# Side-chain swaps in a nanobody against a helix-hairpin-helix protein

The target was a helix-hairpin-helix domain-containing protein from Gammaproteobacteria.

Target sequence: MAAKTQVDINKADAATLALALDGVGMAKAQDIVAHREKIGEFKSLEDLEQVRGIGPATIARNRDKILILPKE

Starting nanobody, numbered sequentially rather than by an antibody scheme: QVQLVESGGGVVQPGRSLRLSCAASGSLSSFEYIGWYRQAPGKQRELVASIRVSSGKINYADSVKGRFTISRDNSKNTMYLQMNSLKPEDTAVYYCYAISYDSGNPLPGLFSTYWGQGTQVTVSS

Computed backbone of the complex, before any changes:
Amino acid sequence: MAAKTQVDINKADAATLALALDGVGMAKAQDIVAHREKIGEFKSLEDLEQVRGIGPATIARNRDKILILPKE
Amino acid sequence: QVQLVESGGGVVQPGRSLRLSCAASGSLSSFEYIGWYRQAPGKQRELVASIRVSSGKINYADSVKGRFTISRDNSKNTMYLQMNSLKPEDTAVYYCYAISYDSGNPLPGLFSTYWGQGTQVTVSS
């Protein structure tokens, strides 16, 4: 099977998130990083909806690009 | 390019056990993470178990702790998921996966992922 490039939503910095995710610019990427640092790591794709400007459509467009890994 | 092939799925009654296998065409020791995901009908994919290859640290989803055991045999490039005390909610397609840093762009958190095609596990009376 062909490899897919995915981004770990709990590890990648804002620049990497903005590069990797469709419809997520630097401002939204910074909000993602701020959320995981302030509130806690994401446990599911649904947790991303708590970030301003990220809704079901953005998550659906990026579902195959998002990887959620356990913290170390 | 690495290929992953799952086997061992089937239909079993609640309380029974199954052992899933995942054979890799390349070395499992070359990856950052290896493990298992599952996806039940109408639900998003859920991490079941993972091994961080460098440390050997294993992580399980809360829903399977104490019942499932991930292991590997590097000489056979194969990993396993022993599933004991199966419940109807364990019904899902189980995928093995392997993760390496993206070779073209070595940024933290950016990975190349490889997935098997999945094996069905159905727990039903």
């Amino acid at each position: 099977m062909a490899a897919k490039t995915q981004v770990d939503i709990n590890k990648a910095d804002a620049a990497t998130l903005a590069l990797a995710l469709d419809g997520v610019g630097m401002a939204k990427a910074q909000d993602i990083v701020a959320h995981r640092e302030k509130i806690g790591e994401f446990k599911s794709l649904e947790d991303l909806e708590q970030v301003r400007g990220i809704g079901p459509a953005t998550i659906a467009r990026n579902r195959d690009k998002i990887l959620i890994l356990p913290k170390e | 390019q690495v290929q992953l092939v799952e086997s061992g799925g089937g239909v079993v009654q609640p309380g029974r056990s199954l052992r899933l296998s995942c054979a890799a065409s390349g070395s499992l020791s070359s990856f950052e993470y290896i493990g298992w995901y599952r996806q039940a009908p109408g639900k998003q994919r859920e991490l079941v178990a993972s091994i961080r290859v460098s440390s050997g640290k294993i992580n399980y989803a809360d829903s399977v702790k104490g019942r499932f055991t991930i292991s590997r045999d590097n000489s056979k490039n194969t990993m396993y998921l022993q599933m004991n005390s199966l419940k109807p909610e364990d019904t899902a397609v189980y995928y093995c996966y392997a993760i390496s840093y993206d070779s073209g762009n070595p940024l933290p958190g950016l990975f190349s992922t490889y997935w098997g095609q999945g094996t069905q596990v159905t727990v039903s009376s």

Nothing was measured in a laboratory; all structures and outcomes were computational predictions.

1. The first variant was F111T, in the binder's CDR3. F111 lay against target D8, L67 and L69 and made a backbone hydrogen bond with Q6. Predicted affinity was much higher, and the variant became the incumbent. T111 kept the backbone pairing and the L67 contact and added a hydrogen bond to the Q6 backbone, while binder Y101 gained one to target D8. A small polar residue apparently suited this strand edge better than a ring.

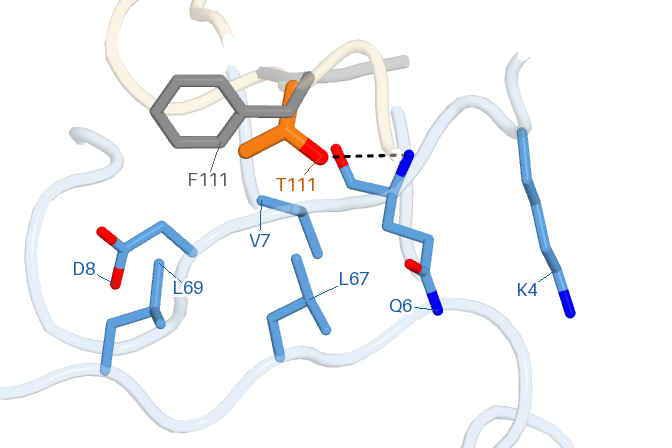
F111T near target Q6, D8, L67 and L69, with the old side chain gray, the new one orange and target residues blue. Each close-up shows one of several predicted models, with close polar atoms joined by dashes; only those that persist from model to model count as bonds in the text.

2. T111Y replaced the threonine that bonded to target Q6 and touched L67. Predicted binding was far weaker. Y111 reached target D8, K11 and L69, but the extra bond to Q6 disappeared, as did the bond from binder Y101 to D8. The ring probably crowded out those interactions.

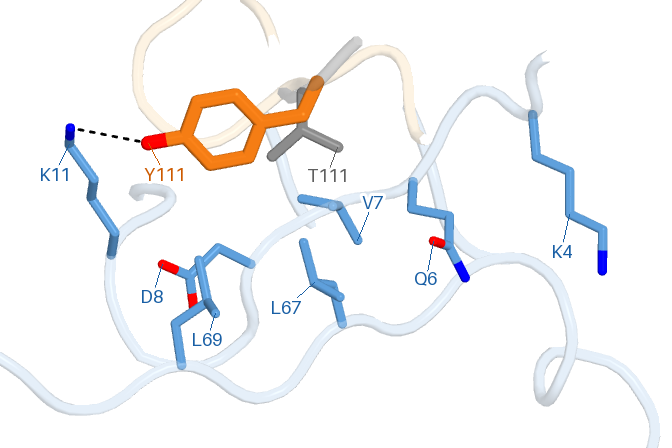
T111Y near target Q6, D8, K11, L67 and L69.

3. Y114S changed a CDR3 tyrosine that rested against target A3. The variant had lower predicted affinity. Serine only grazed A3, suggesting that a broad side chain was needed to cover the target's N-terminal segment.

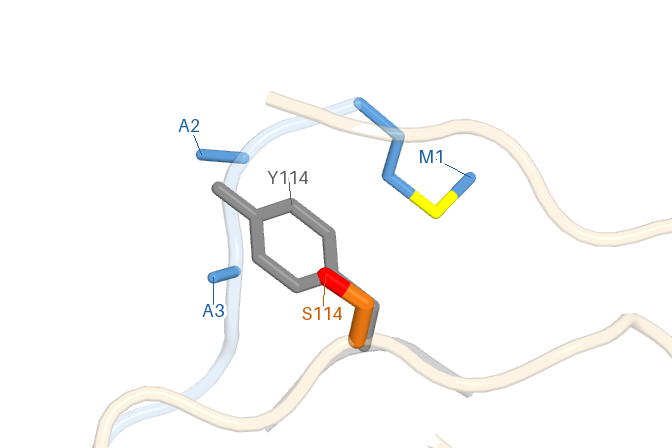
Y114S beside target M1, A2 and A3.

4. Y101F removed the hydroxyl from a CDR3 residue that hydrogen-bonded to target D8 and lay against D8 and K11. Predicted affinity fell sharply. F101 touched only K11, and binder Y33 lost its contacts with target P70. The hydroxyl, a good donor for a carboxylate, seemed to help anchor the loop.

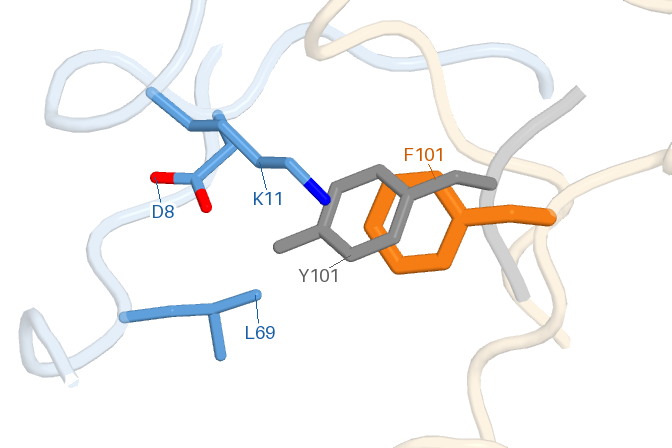
Y101F near target D8, K11 and L69.

5. I99F altered a CDR3 isoleucine nestled against target L67 and L69. Binding was predicted to be much weaker. The complex could not be modelled reliably, so the new contacts were unknown, but the rigid ring may have been too large for the space beside the two leucines.

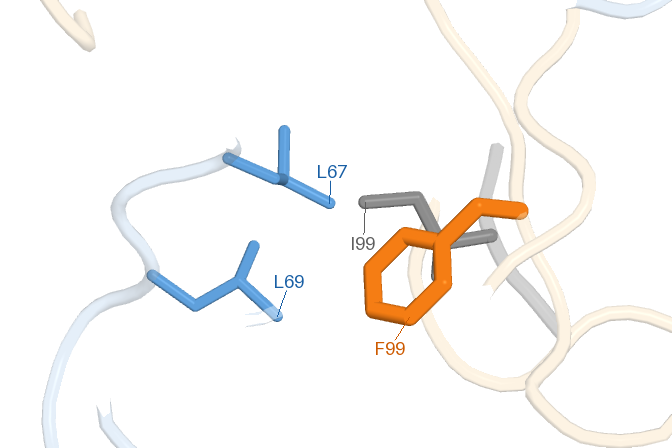
I99F beside target L67 and L69.

6. G109S added a side chain to a CDR3 glycine whose backbone bonded to that of target D8. The result was far lower predicted affinity. No dependable binding arrangement emerged. Glycine fits tight spaces and adopts backbone angles that other residues resist, and either property could have mattered.

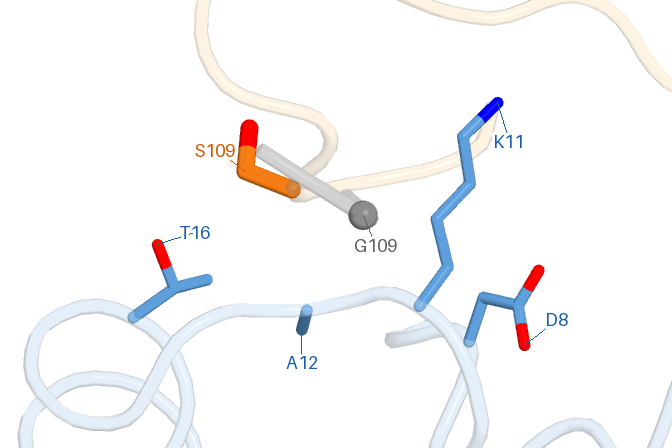
G109S near target D8, K11, A12 and T16.

7. Y101K put lysine in place of the tyrosine that contacted target D8 and K11. Predicted binding was weaker. Although lysine could in principle pair with D8, it formed no lasting contact with the target. Its flexibility, or repulsion from target K11, may have been responsible.

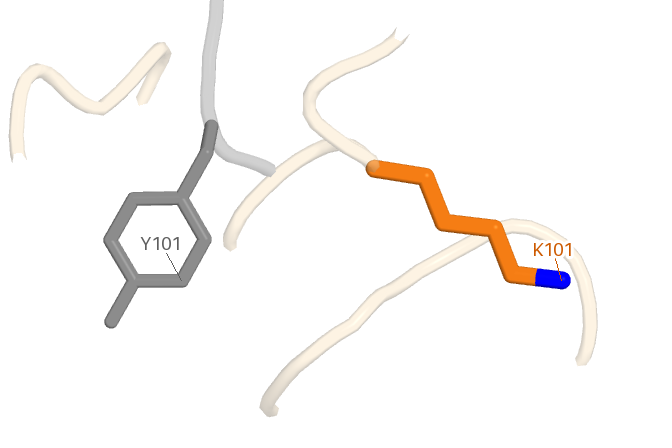
Y101K, with the old binder overlaid on the new pose and no target residue near enough to draw.

8. Y101Q offered a neutral amide instead of the tyrosine at target D8 and K11. Predicted affinity was lower. Q101 found no stable partner, and a new salt bridge from binder E32 to target K11 did not make up the difference. All three replacements lost the bond to D8, which probably depended on a hydroxyl held out by a rigid ring. The contacts did not explain why phenylalanine fared worst.

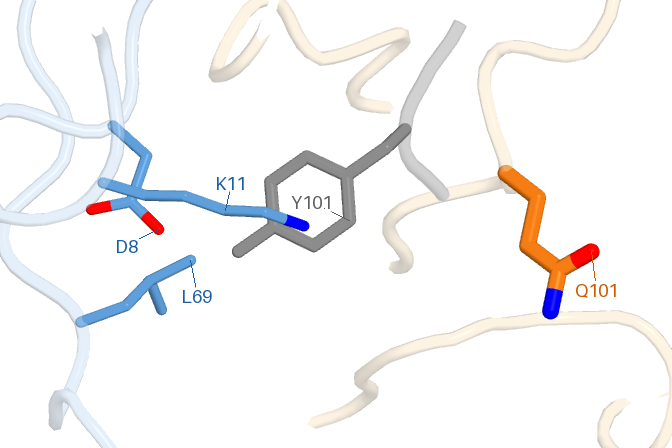
Y101Q near target D8, K11 and L69.

9. S112D introduced a charge at a CDR3 serine that only brushed target A3 and K4. Predicted affinity was essentially unchanged, and the incumbent stayed. D112 leaned against A3 without forming a salt bridge to K4, so the side chain here probably contributed little.

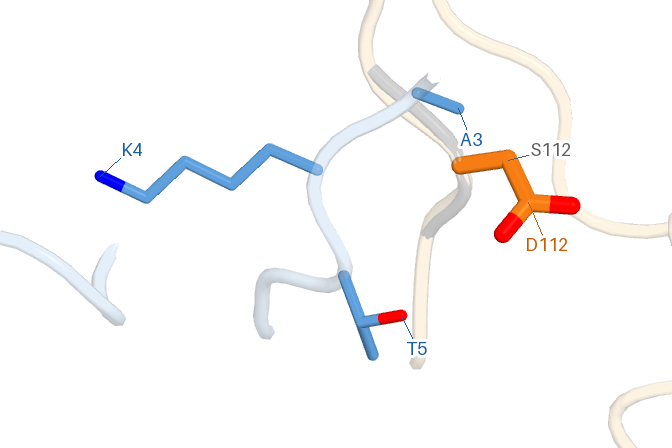
S112D beside target A3, K4 and T5.

10. Y33F removed a hydroxyl in CDR1, where the tyrosine lay against target L69 and P70 and hydrogen-bonded to the P70 backbone. Predicted binding was stronger, and this swap joined F111T in the incumbent. F33 kept both nonpolar contacts, and binder L47 regained contact with P70, although binder R52 lost its salt bridge to target E72. The leucine and proline surface may have favored a purely hydrophobic ring, with the hydrogen bond not repaying the cost of taking a hydroxyl out of water.

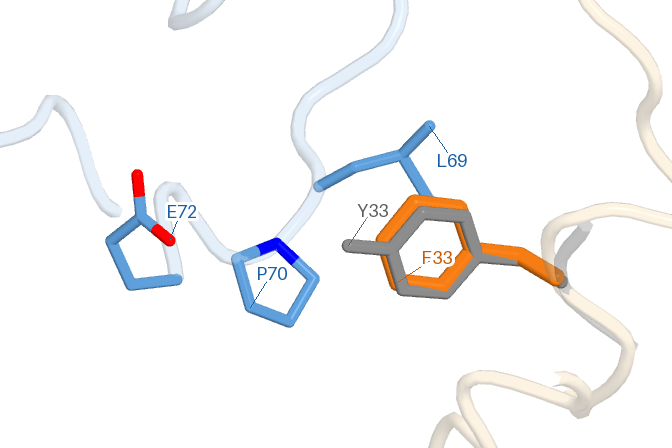
Y33F near target L69, P70 and E72.

11. T113V exchanged a hydroxyl for a methyl group in CDR3. T113 paired with the backbone of target K4, hydrogen-bonded to Q6 and touched L67. The swap lowered predicted affinity. Valine kept the backbone pairing and sat against Q6 and L67, but could not bond to Q6. Since the two residues have nearly the same shape, the missing hydroxyl was the likely cause.

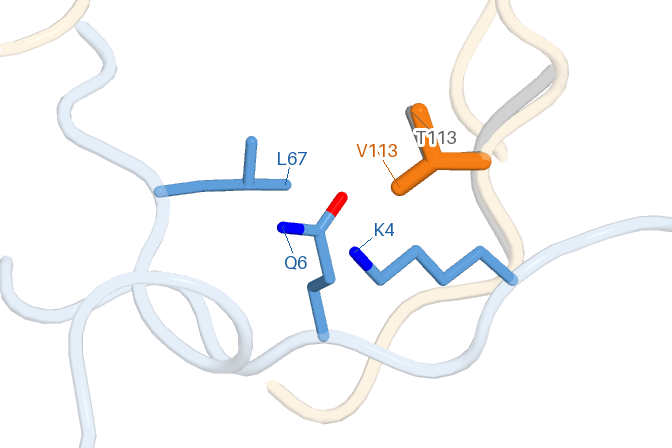
T113V near target K4, Q6 and L67.

12. S112P placed proline at the serine that skimmed target A3 and K4. Much weaker binding was predicted. Local contact remained marginal, but binder Y101 lost its bond to target D8, and binder L47 and S50 left target P70. New salt bridges to target K11 did not compensate. Unlike aspartate, proline restricts the backbone, and it probably distorted the strand between binder T111 and T113.

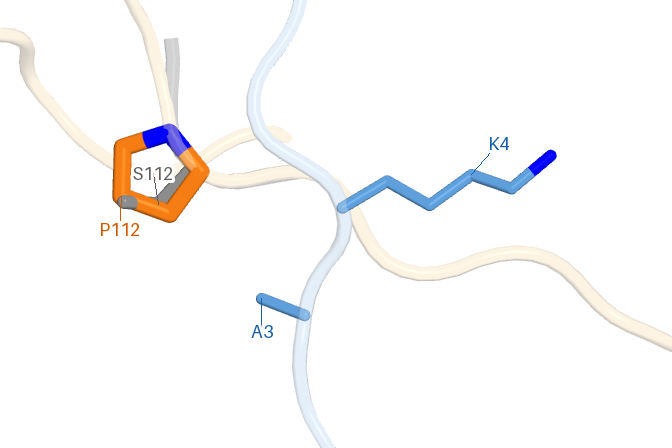
S112P beside target A3 and K4.

13. L107F enlarged a CDR3 leucine that touched T16 on a target helix. Predicted binding stayed about the same, and the swap was not kept. F107 reached target L19 as well as T16, which suggested that this site had room for a ring but gained little from it.

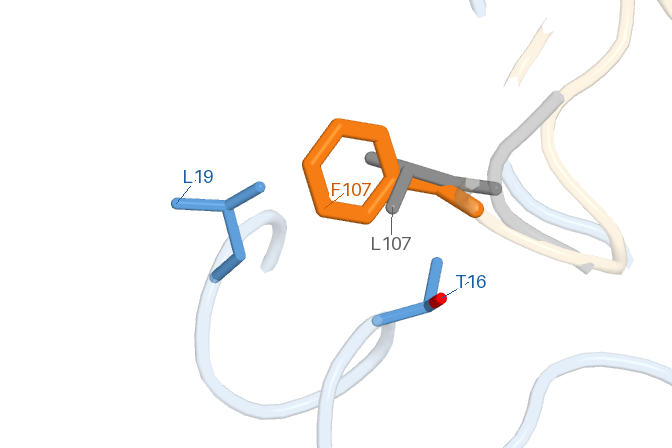
L107F beside target T16 and L19.

14. P108S replaced a CDR3 proline that lay against target D13 and bonded through its backbone to T16. Predicted affinity hardly moved, so proline was retained. S108 kept the T16 bond and added a backbone bond with D13, while binder L107 lost contact with T16. The gains and losses may have cancelled.

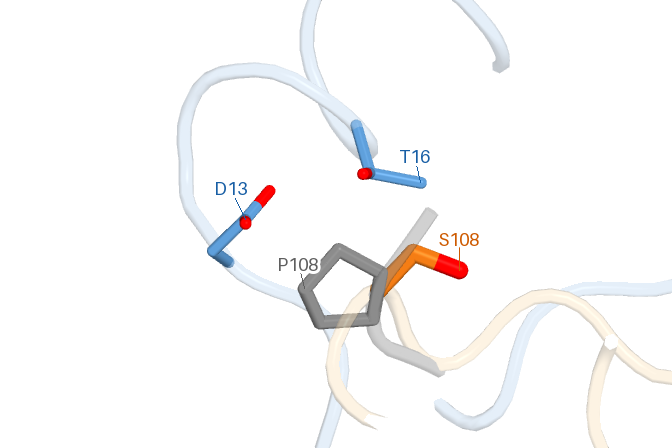
P108S beside target D13 and T16.

15. T111F restored the original residue, now alongside binder F33, in place of the threonine that engaged target Q6 and L67. Predicted affinity was much lower. The variant gave no trustworthy model of the complex, but the result agreed with the earlier evidence that an aromatic ring fitted this position poorly.

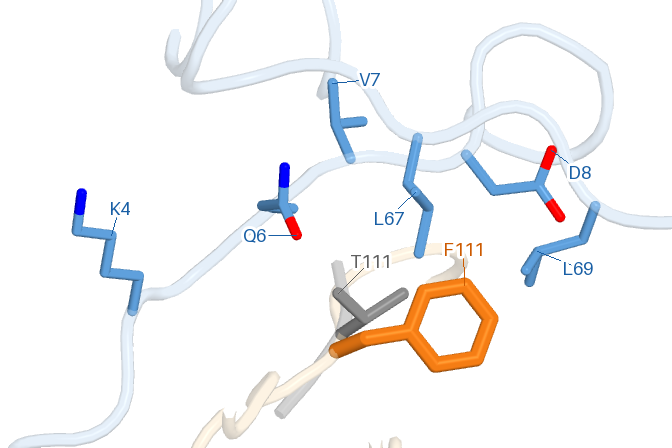
T111F near target Q6, D8, L67 and L69.

16. Y114K substituted lysine for the tyrosine, which by then covered target A2 and A3. Predicted binding weakened. K114 touched only A3. Like serine, it lacked the flat surface that seemed to suit these small nonpolar residues.

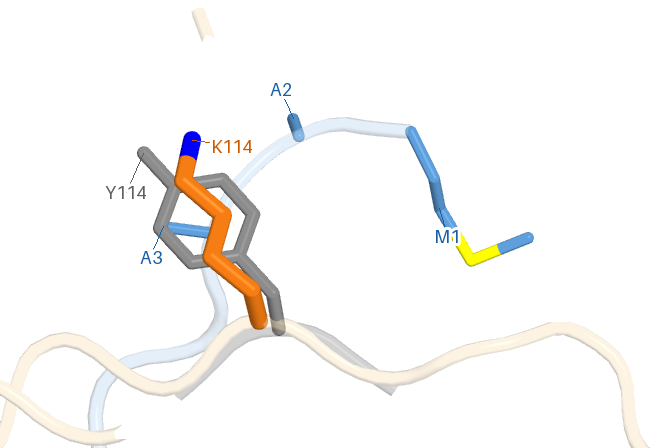
Y114K beside target M1, A2 and A3.

17. P106L changed a CDR3 proline that had no consistent contact with the target. Predicted affinity was higher, and the variant became the incumbent. L106 made no consistent contact either, and binder L47 lost touch with target P70, so the contacts did not account for the gain. Removing proline may have let the loop settle more easily.

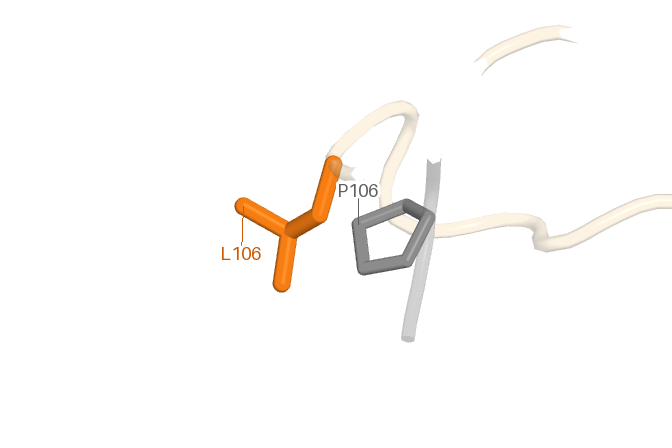
P106L, with no target residue near enough to draw.

18. T113V was tried on the new incumbent, in which T113 still bonded to the backbone of target K4 and to Q6. The variant was predicted to bind more weakly. Valine again kept the backbone pairing and traded the Q6 bond for nonpolar contact with Q6 and L67, and binder L110 lost contact with target T16. The repeated result supported a role for the hydroxyl.

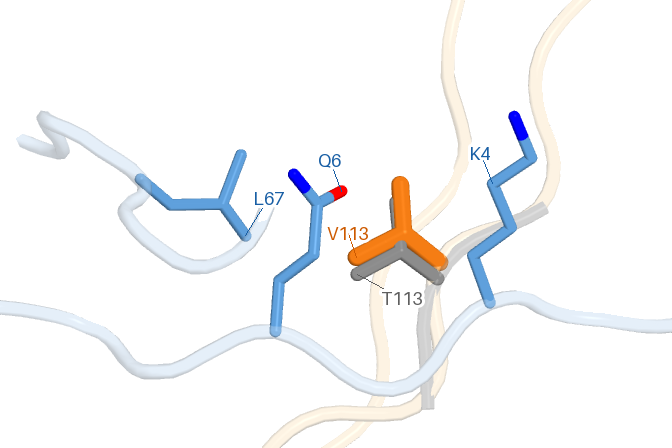
T113V near target K4, Q6 and L67.

The best design overall was Y33F/P106L/F111T. Its interface was modelled with confidence, and its predicted binding was far stronger than that of the starting nanobody.

Final sequence: QVQLVESGGGVVQPGRSLRLSCAASGSLSSFEFIGWYRQAPGKQRELVASIRVSSGKINYADSVKGRFTISRDNSKNTMYLQMNSLKPEDTAVYYCYAISYDSGNLLPGLTSTYWGQGTQVTVSS

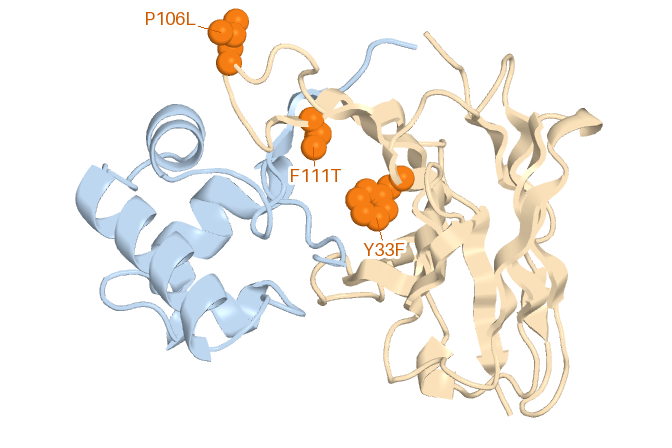
The final complex, with the target pale blue, the binder pale orange and the side chains that differ from the start shown as orange spheres.

The predictions favored a binder whose CDR3 ran along the target's N-terminal strand, with the backbones of binder G109, T111 and T113 bonding to target D8, Q6 and K4. Glycine was preferred at 109 and threonine at both 111 and 113, where it made additional bonds to Q6. Binder position 101 needed tyrosine to engage target D8 and K11. The target's hydrophobic patch of L67, L69 and P70 was best met by isoleucine at binder position 99 and phenylalanine at 33, while target A2 and A3 favored tyrosine at 114. Leucine was preferred to proline at 106, for reasons that remained unclear, and positions 107, 108 and 112 tolerated some change. The predictions argued against aromatic rings at 99 and 111, serine at 109, proline at 112, serine or lysine at 114, and loss of the hydroxyl at 101 or 113.